# Side-chain swaps in a minibinder for lumazine synthase

The target is bacterial 6,7-dimethyl-8-ribityllumazine synthase.

Target sequence: MKTIEGDLTATTARFAIVAGRFNGFVVESMVTAAVDTLRRHGVDENSITLVRVPGAFELPIAVGKIIDQRNVDAVITLGAVIRGSTPHFEYVASQCASGIAAISRETGVPVSFGVLTTETIEQAIERAGTKMGNKGVDAAMTALEMVSLLRQLE

Starting binder: QDYYEEIYAYYKKQAKELRKIIEKYFEDEDGDEEEIKILFKIYANMLKQLGEERKRFIEYIAEELRR

Predicted starting complex, target first:
Amino acid sequence: MKTIEGDLTATTARFAIVAGRFNGFVVESMVTAAVDTLRRHGVDENSITLVRVPGAFELPIAVGKIIDQRNVDAVITLGAVIRGSTPHFEYVASQCASGIAAISRETGVPVSFGVLTTETIEQAIERAGTKMGNKGVDAAMTALEMVSLLRQLE
Amino acid sequence: QDYYEEIYAYYKKQAKELRKIIEKYFEDEDGDEEEIKILFKIYANMLKQLGEERKRFIEYIAEELRR
Repeated sequence: MKTIEGDLTATTARFAIVAGRFNGFVVESMVTAAVDTLRRHGVDENSITLVRVPGAFELPIAVGKIIDQRNVDAVITLGAVIRGSTPHFEYVASQCASGIAAISRETGVPVSFGVLTTETIEQAIERAGTKMGNKGVDAAMTALEMVSLLRQLE
Repeated sequence: QDYYEEIYAYYKKQAKELRKIIEKYFEDEDGDEEEIKILFKIYANMLKQLGEERKRFIEYIAEELRR
């Protein structure tokens, strides 16, 4: 059986991080962790572009634009949607995920999904660097692995 | 009633909730030193964001009063 699997060595790759400003107290922890993860795996900071948008709902359009107008190998999306912060909590998360998946499939550019959708602020903090790890690390690791994988698949 | 006022009010409320979370963490003697550092960094980010949103709200009020 032949297994093809990405690794974490795509150090010459160019990355965009698209991050929501809303709930930025949490999202900034994820941005810091994502950048740190890329740098610890050998990615040059000059190969990382940070794009800021108002909130998670704006992530798909910004992802589409950065892929169209820049030579990026992967995009990392970061955001936080907490119940009670918007009356369309579940709709925003669903539309964001669907839009990002469609863009990634249509363009062939991997787009990792680092958007927290939680019931409480405490749950968001748990996944932004405390009890449940950091979603920014996970999203960056996914992007690194996918670039490596896709380069093997052509 | 206004977008900027609602956003500022939201962050004021979240800052208050975050402080309660931190206080509750210190009531528990199981405090992990690394988690405490991260919690205070998040709190610092919250205070920074609250200040930025307060500034946007004040600037909005100033523009409305210019009419």

All structures and binding outcomes here are computed predictions, not measurements.

## The far end of helix 2

Candidate 1 puts leucine in place of the binder's Gln49 and glutamate in place of Arg56. Predicted effect on affinity: detrimental. Gln49 hydrogen-bonds to the backbone of the target's Arg21, Gly24 and Phe25, which leucine's side chain cannot do. That loss may outweigh relieving the like-charge pairing of Arg56 with target Arg21, but no reliable pose emerges.

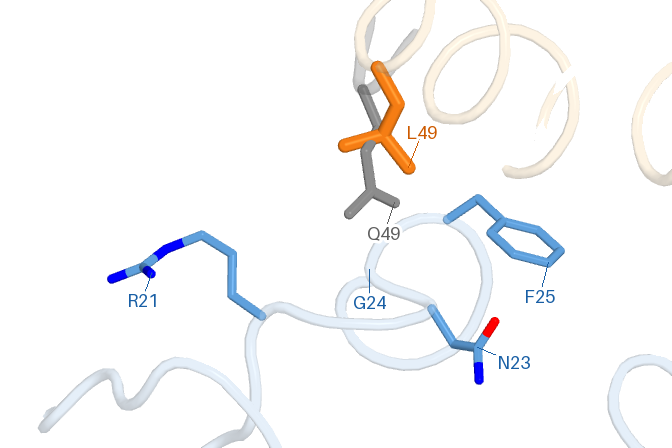
Leucine in place of Gln49 near target Arg21, Gly24 and Phe25, with the old side chain gray, the new one orange and target residues blue. In every panel, a dashed line is a polar contact in that particular model; the text goes by what most predictions agree on, which may be fewer bonds.

Candidate 2 has serine in place of Met46 and lysine in place of Gln49. Relative to the running best, the pair is predicted to strongly disfavor complex formation. The binder's placement becomes uncertain. Serine offers little to replace Met46's packing on target Phe25, and lysine lacks glutamine's amide, so either could be responsible.

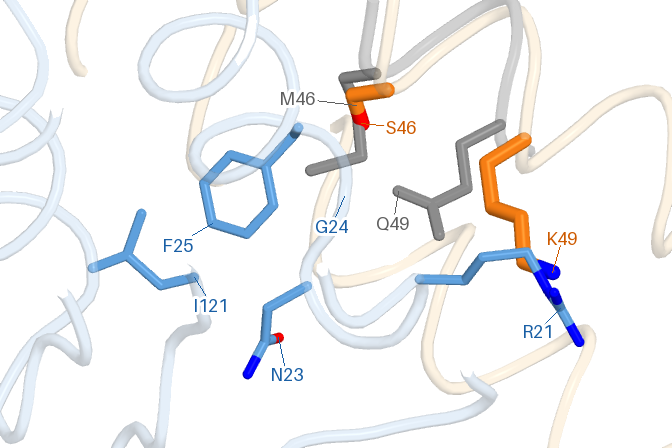
Serine in place of Met46 and lysine in place of Gln49, with target Arg21, Gly24, Phe25 and Ile121.

## Around the target's Phe25

Carrying phenylalanine in place of Tyr11 and leucine in place of Glu35, candidate 3 is impaired in predicted binding. Phe11, in helix 1, still packs on target Phe22, Asn23 and Phe25 but loses the hydrogen bond to Asn23's backbone. Leu35, in helix 2, keeps target Thr130 and loses Lys131. New contacts from binder Tyr25 to target Glu122 and Lys131 apparently do not compensate.

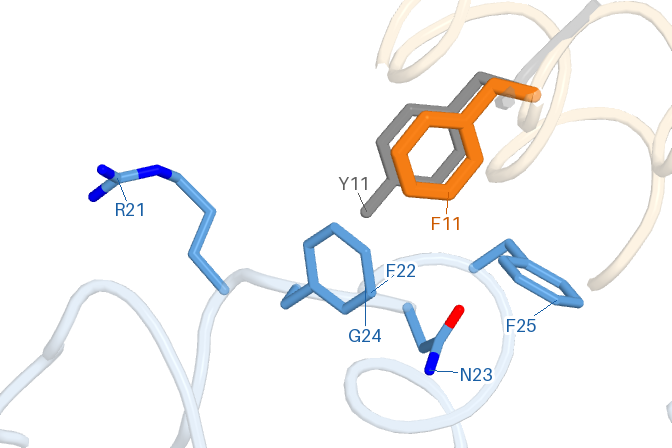
Phenylalanine in place of Tyr11, beside target Phe22, Asn23 and Phe25.

In candidate 4, isoleucine in place of Met46 yields a looser binder in the model. Methionine packs on target Phe25, whereas the isoleucine variant finds no convincing pose. Both are hydrophobic, so shape may be the difficulty.

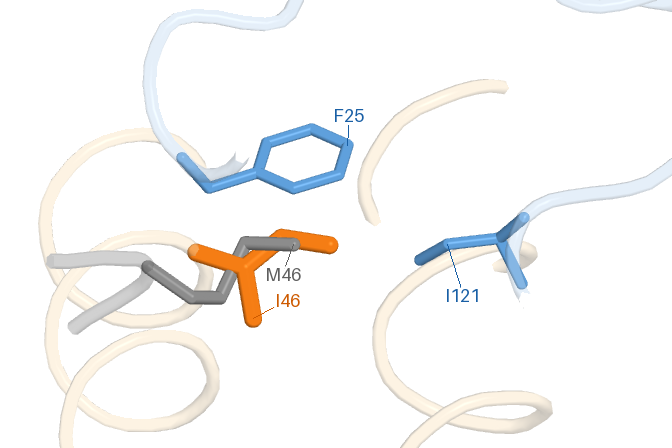
Isoleucine in place of Met46, with target Phe25 and Ile121.

Candidate 5 has alanine in place of Gln14 and isoleucine in place of Asn45. Expected effect on affinity: beneficial. Position 14 only grazes target Ile121 before and after. Ile45 keeps the contact with target Phe25 and adds Glu28, while binder Tyr10 gains target Gly84. A nonpolar side chain plausibly suits Phe25's ring better, though the swaps are not separated. Both carry forward into the running best.

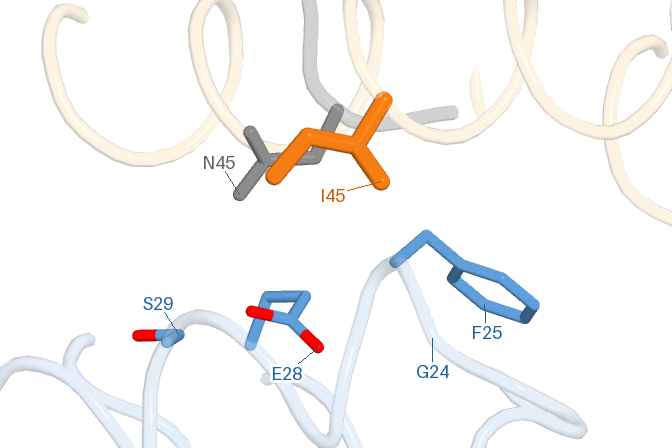
Isoleucine in place of Asn45, near target Gly24, Phe25, Glu28 and Ser29.

Candidate 6 brings glutamate in place of Tyr3 and valine in place of Met46. Relative to the running best, these seem in the model to favor complex formation. Position 3 has no lasting target contact either way. Val46 still packs on target Phe25, now joined by binder Ala14 and Leu18. Leu18 also reaches target Ile125, while binder Ile7 slips from Phe22. Valine may let its neighbors settle closer, but cannot take sole credit. Both swaps are kept.

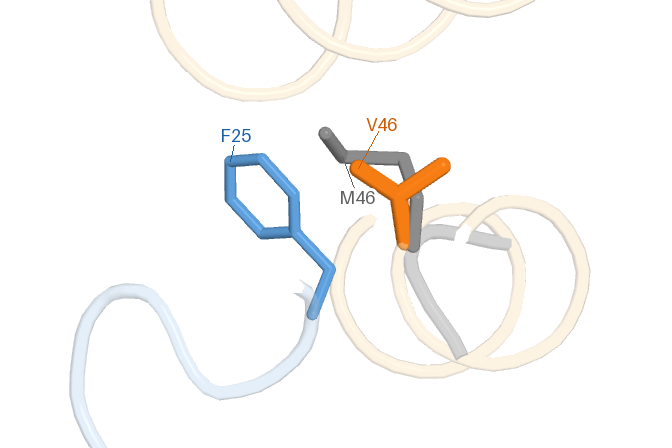
Valine in place of Met46, against target Phe25.

## Helix 1 and the start of helix 2

With valine in place of Leu39, candidate 7 is essentially unchanged in predicted binding. Leucine packs on target Thr130, while the shorter valine only brushes it and Ile125. Binder Lys24 gains a salt bridge to target Glu122, and binder Tyr25 a hydrogen bond to Thr130, perhaps offsetting the loss. Leu39 stays.

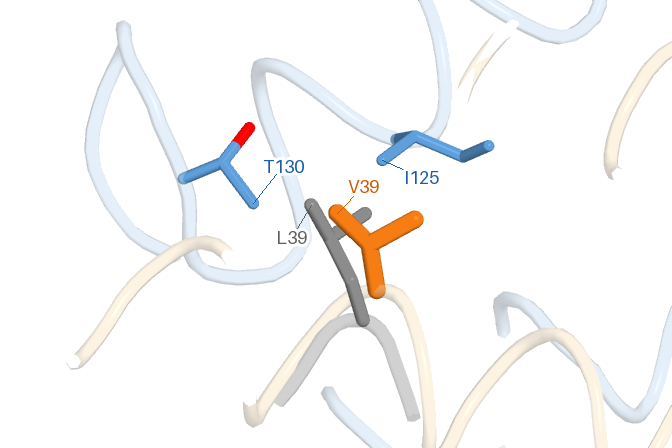
Valine in place of Leu39, near target Ile125 and Thr130.

In candidate 8, glutamine in place of Ile7 and asparagine in place of Glu35 are predicted to yield a much looser binder. No dependable pose remains. Ile7 only skims target Phe22 in the running best and Glu35 packs on Thr130, modest contacts that do not explain so large a drop.

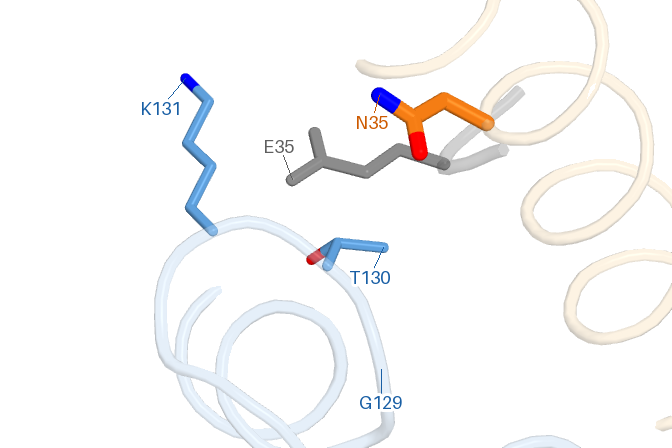
Asparagine in place of Glu35, laid onto the earlier design's pose near target Gly129, Thr130 and Lys131.

Candidate 9 has phenylalanine in place of Tyr10 and aspartate in place of Glu17. Computed effect on affinity: strongly detrimental. Tyr10 packs on target Phe22, Asn23, Ser85 and Ile121 and hydrogen-bonds to Asn23, while Glu17 rests on Ile121. The missing hydroxyl or the shorter acid could matter, but the pose is too uncertain to tell.

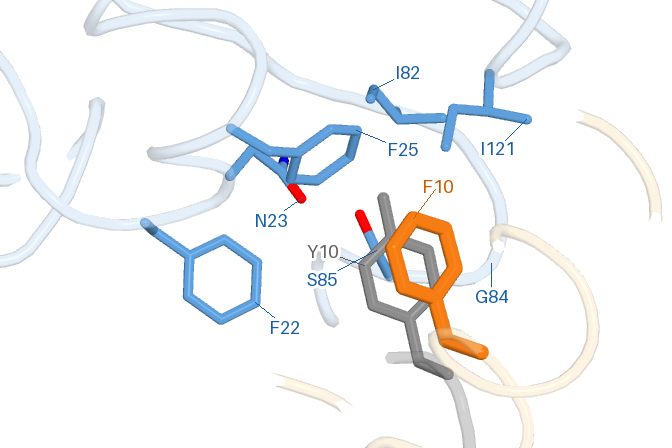
Phenylalanine in place of Tyr10, among target Phe22, Asn23, Ser85 and Ile121.

## Along helix 2

Candidate 10 puts isoleucine in place of Val46, which is predicted to strongly disfavor complex formation relative to the running best. Ile46 still touches target Phe25, but binder Leu18 no longer does. Isoleucine also fares poorly against the longer methionine, so branched bulk, more than length, seems to be the problem.

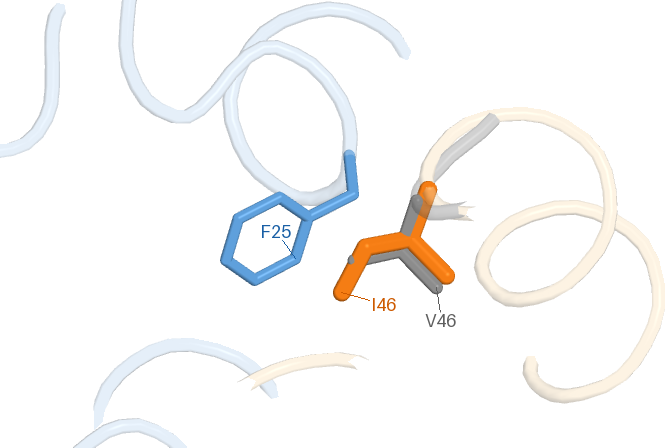
Isoleucine in place of Val46, beside target Phe25.

Carrying methionine in place of Ile42, candidate 11 is improved in modelled binding. Met42 retains target Phe25 and Ile125 and adds Ala128, suggesting that a long, flexible chain fits this nonpolar patch. Binder Lys13 gains target Ile121, although Leu18 leaves Phe25. This becomes the running best.

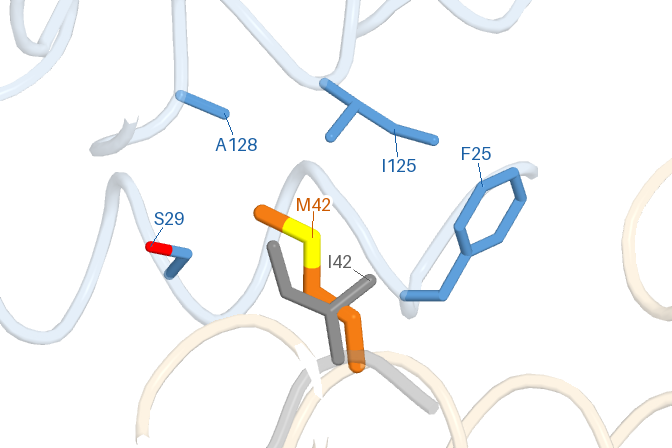
Methionine in place of Ile42, with target Phe25, Ile125 and Ala128.

In candidate 12, phenylalanine in place of Leu39 and lysine in place of Leu47 yield a far looser predicted binder. Phe39 adds target Ile125 to Thr130, and position 47 stays off the target. However, binder Ile21 loses target Glu122, and Gln49 loses its hydrogen bond to Phe25's backbone, suggesting that the binder shifts.

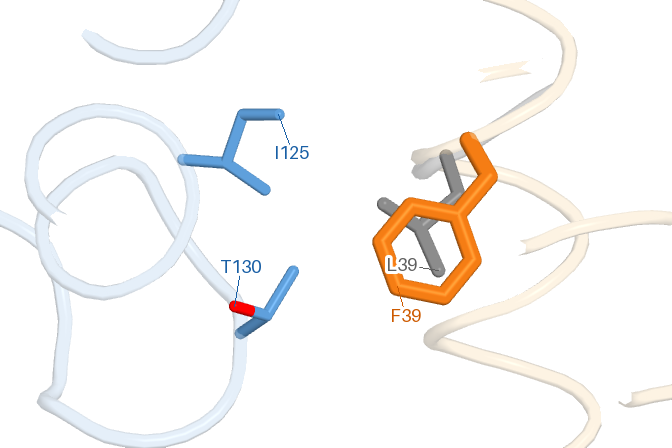
Phenylalanine in place of Leu39, near target Ile125 and Thr130.

Candidate 13 pairs phenylalanine in place of Leu39 with glutamate in place of Gln49. Predicted effect on affinity: severely detrimental. The model cannot place the binder with confidence. Unlike glutamine, charged glutamate cannot donate hydrogen bonds to the target backbone, a plausible part of the loss.

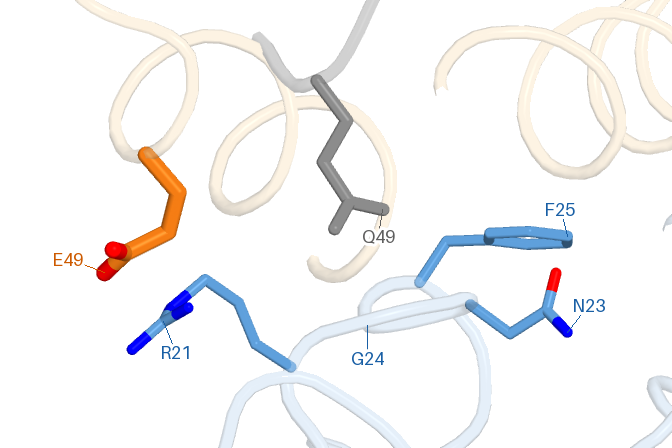
Glutamate in place of Gln49, laid onto the earlier design's pose near target Arg21, Gly24 and Phe25.

## Across both helices

Candidate 14 has glutamine in place of Glu6, which is expected to leave complex formation about as it is in the running best. Neither side chain steadily contacts the target, so this charge probably matters little. Glu6 stays.

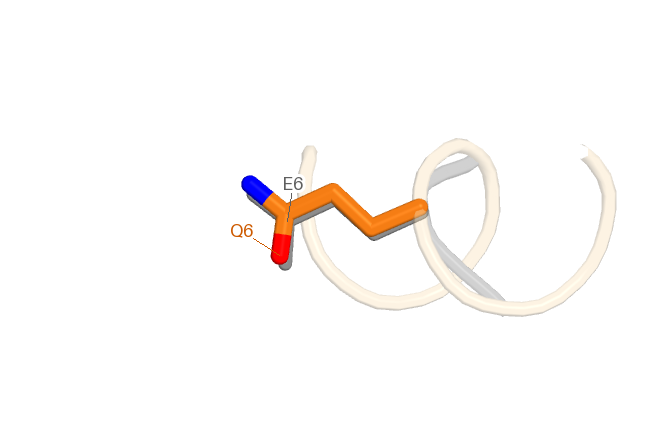
Glutamine in place of Glu6, with no target residue close enough to draw.

With leucine in place of Glu17 and glutamate in place of Gln49, candidate 15 is impaired in computed binding. Leu17 adds target Glu122 to Ile121, though binder Ile21 loses Glu122. Binder Leu18 gains target Phe25, and Met42 gains Val26. Glu49, however, makes no stable target contact, and the extra packing apparently cannot replace glutamine's hydrogen bonds.

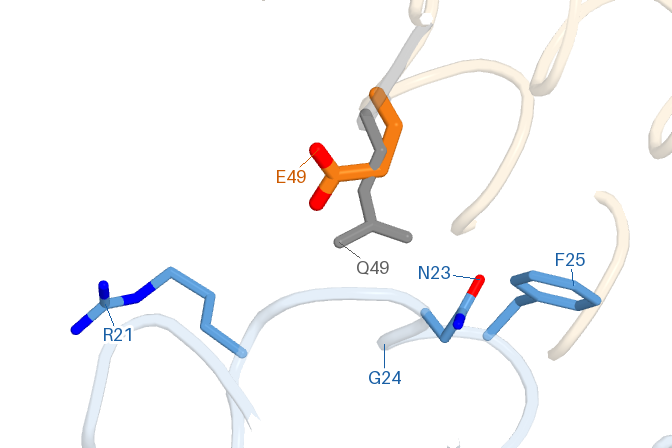
Glutamate in place of Gln49, near target Arg21, Gly24 and Phe25.

In candidate 16, phenylalanine in place of Leu39, applied alone, yields a looser binder in the prediction. Phe39 packs on target Ile125 as well as Thr130, and binder Ile38 gains Thr130, but Lys13 loses target Ile121. The bulky ring may nudge the binder out of position. The steeper drops in candidates 12 and 13 suggest that Lys47 and Glu49 each add a cost.

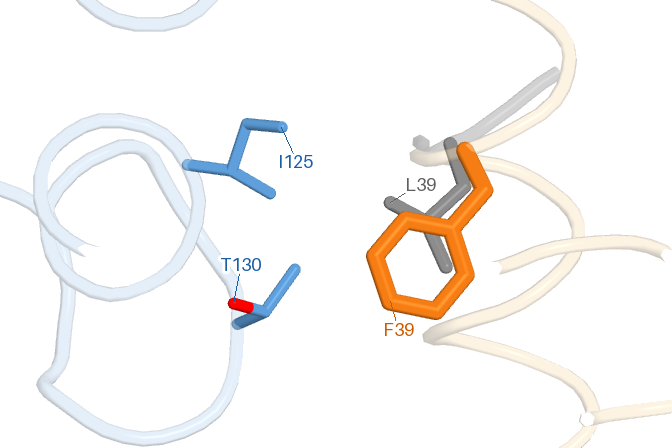
Phenylalanine in place of Leu39, beside target Ile125 and Thr130.

## What this target wants

The overall best is candidate 11, which carries Glu3, Ala14, Met42, Ile45 and Val46. It has a confidently modelled interface and is predicted to bind far better than the start.

Final binder: QDEYEEIYAYYKKAAKELRKIIEKYFEDEDGDEEEIKILFKMYAIVLKQLGEERKRFIEYIAEELRR

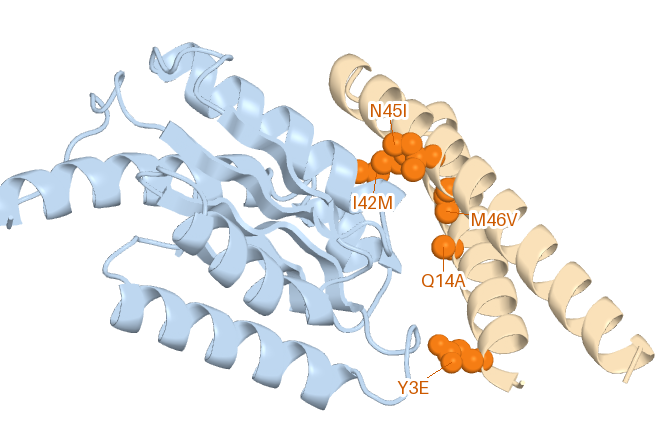
The final complex, with the target pale blue, the binder pale orange and side chains that differ from the start as orange spheres.

The predictions favor nonpolar packing around the target's Phe25: flexible methionine at binder position 42, isoleucine at 45, compact valine at 46 and alanine at 14. Only Met42's gain is shown in isolation.

They also favor keeping the binder's hydrogen-bonding side chains: Gln49 for the target backbone at Arg21, Gly24 and Phe25, and Tyr10 and Tyr11 for target Asn23. Every candidate that replaces one scores worse, though always with another swap present. Near target Thr130, binder position 39 accepts leucine or valine.

The predictions argue against isoleucine at binder position 46, phenylalanine at 39 and losing the amide at 49, even when packing is gained elsewhere.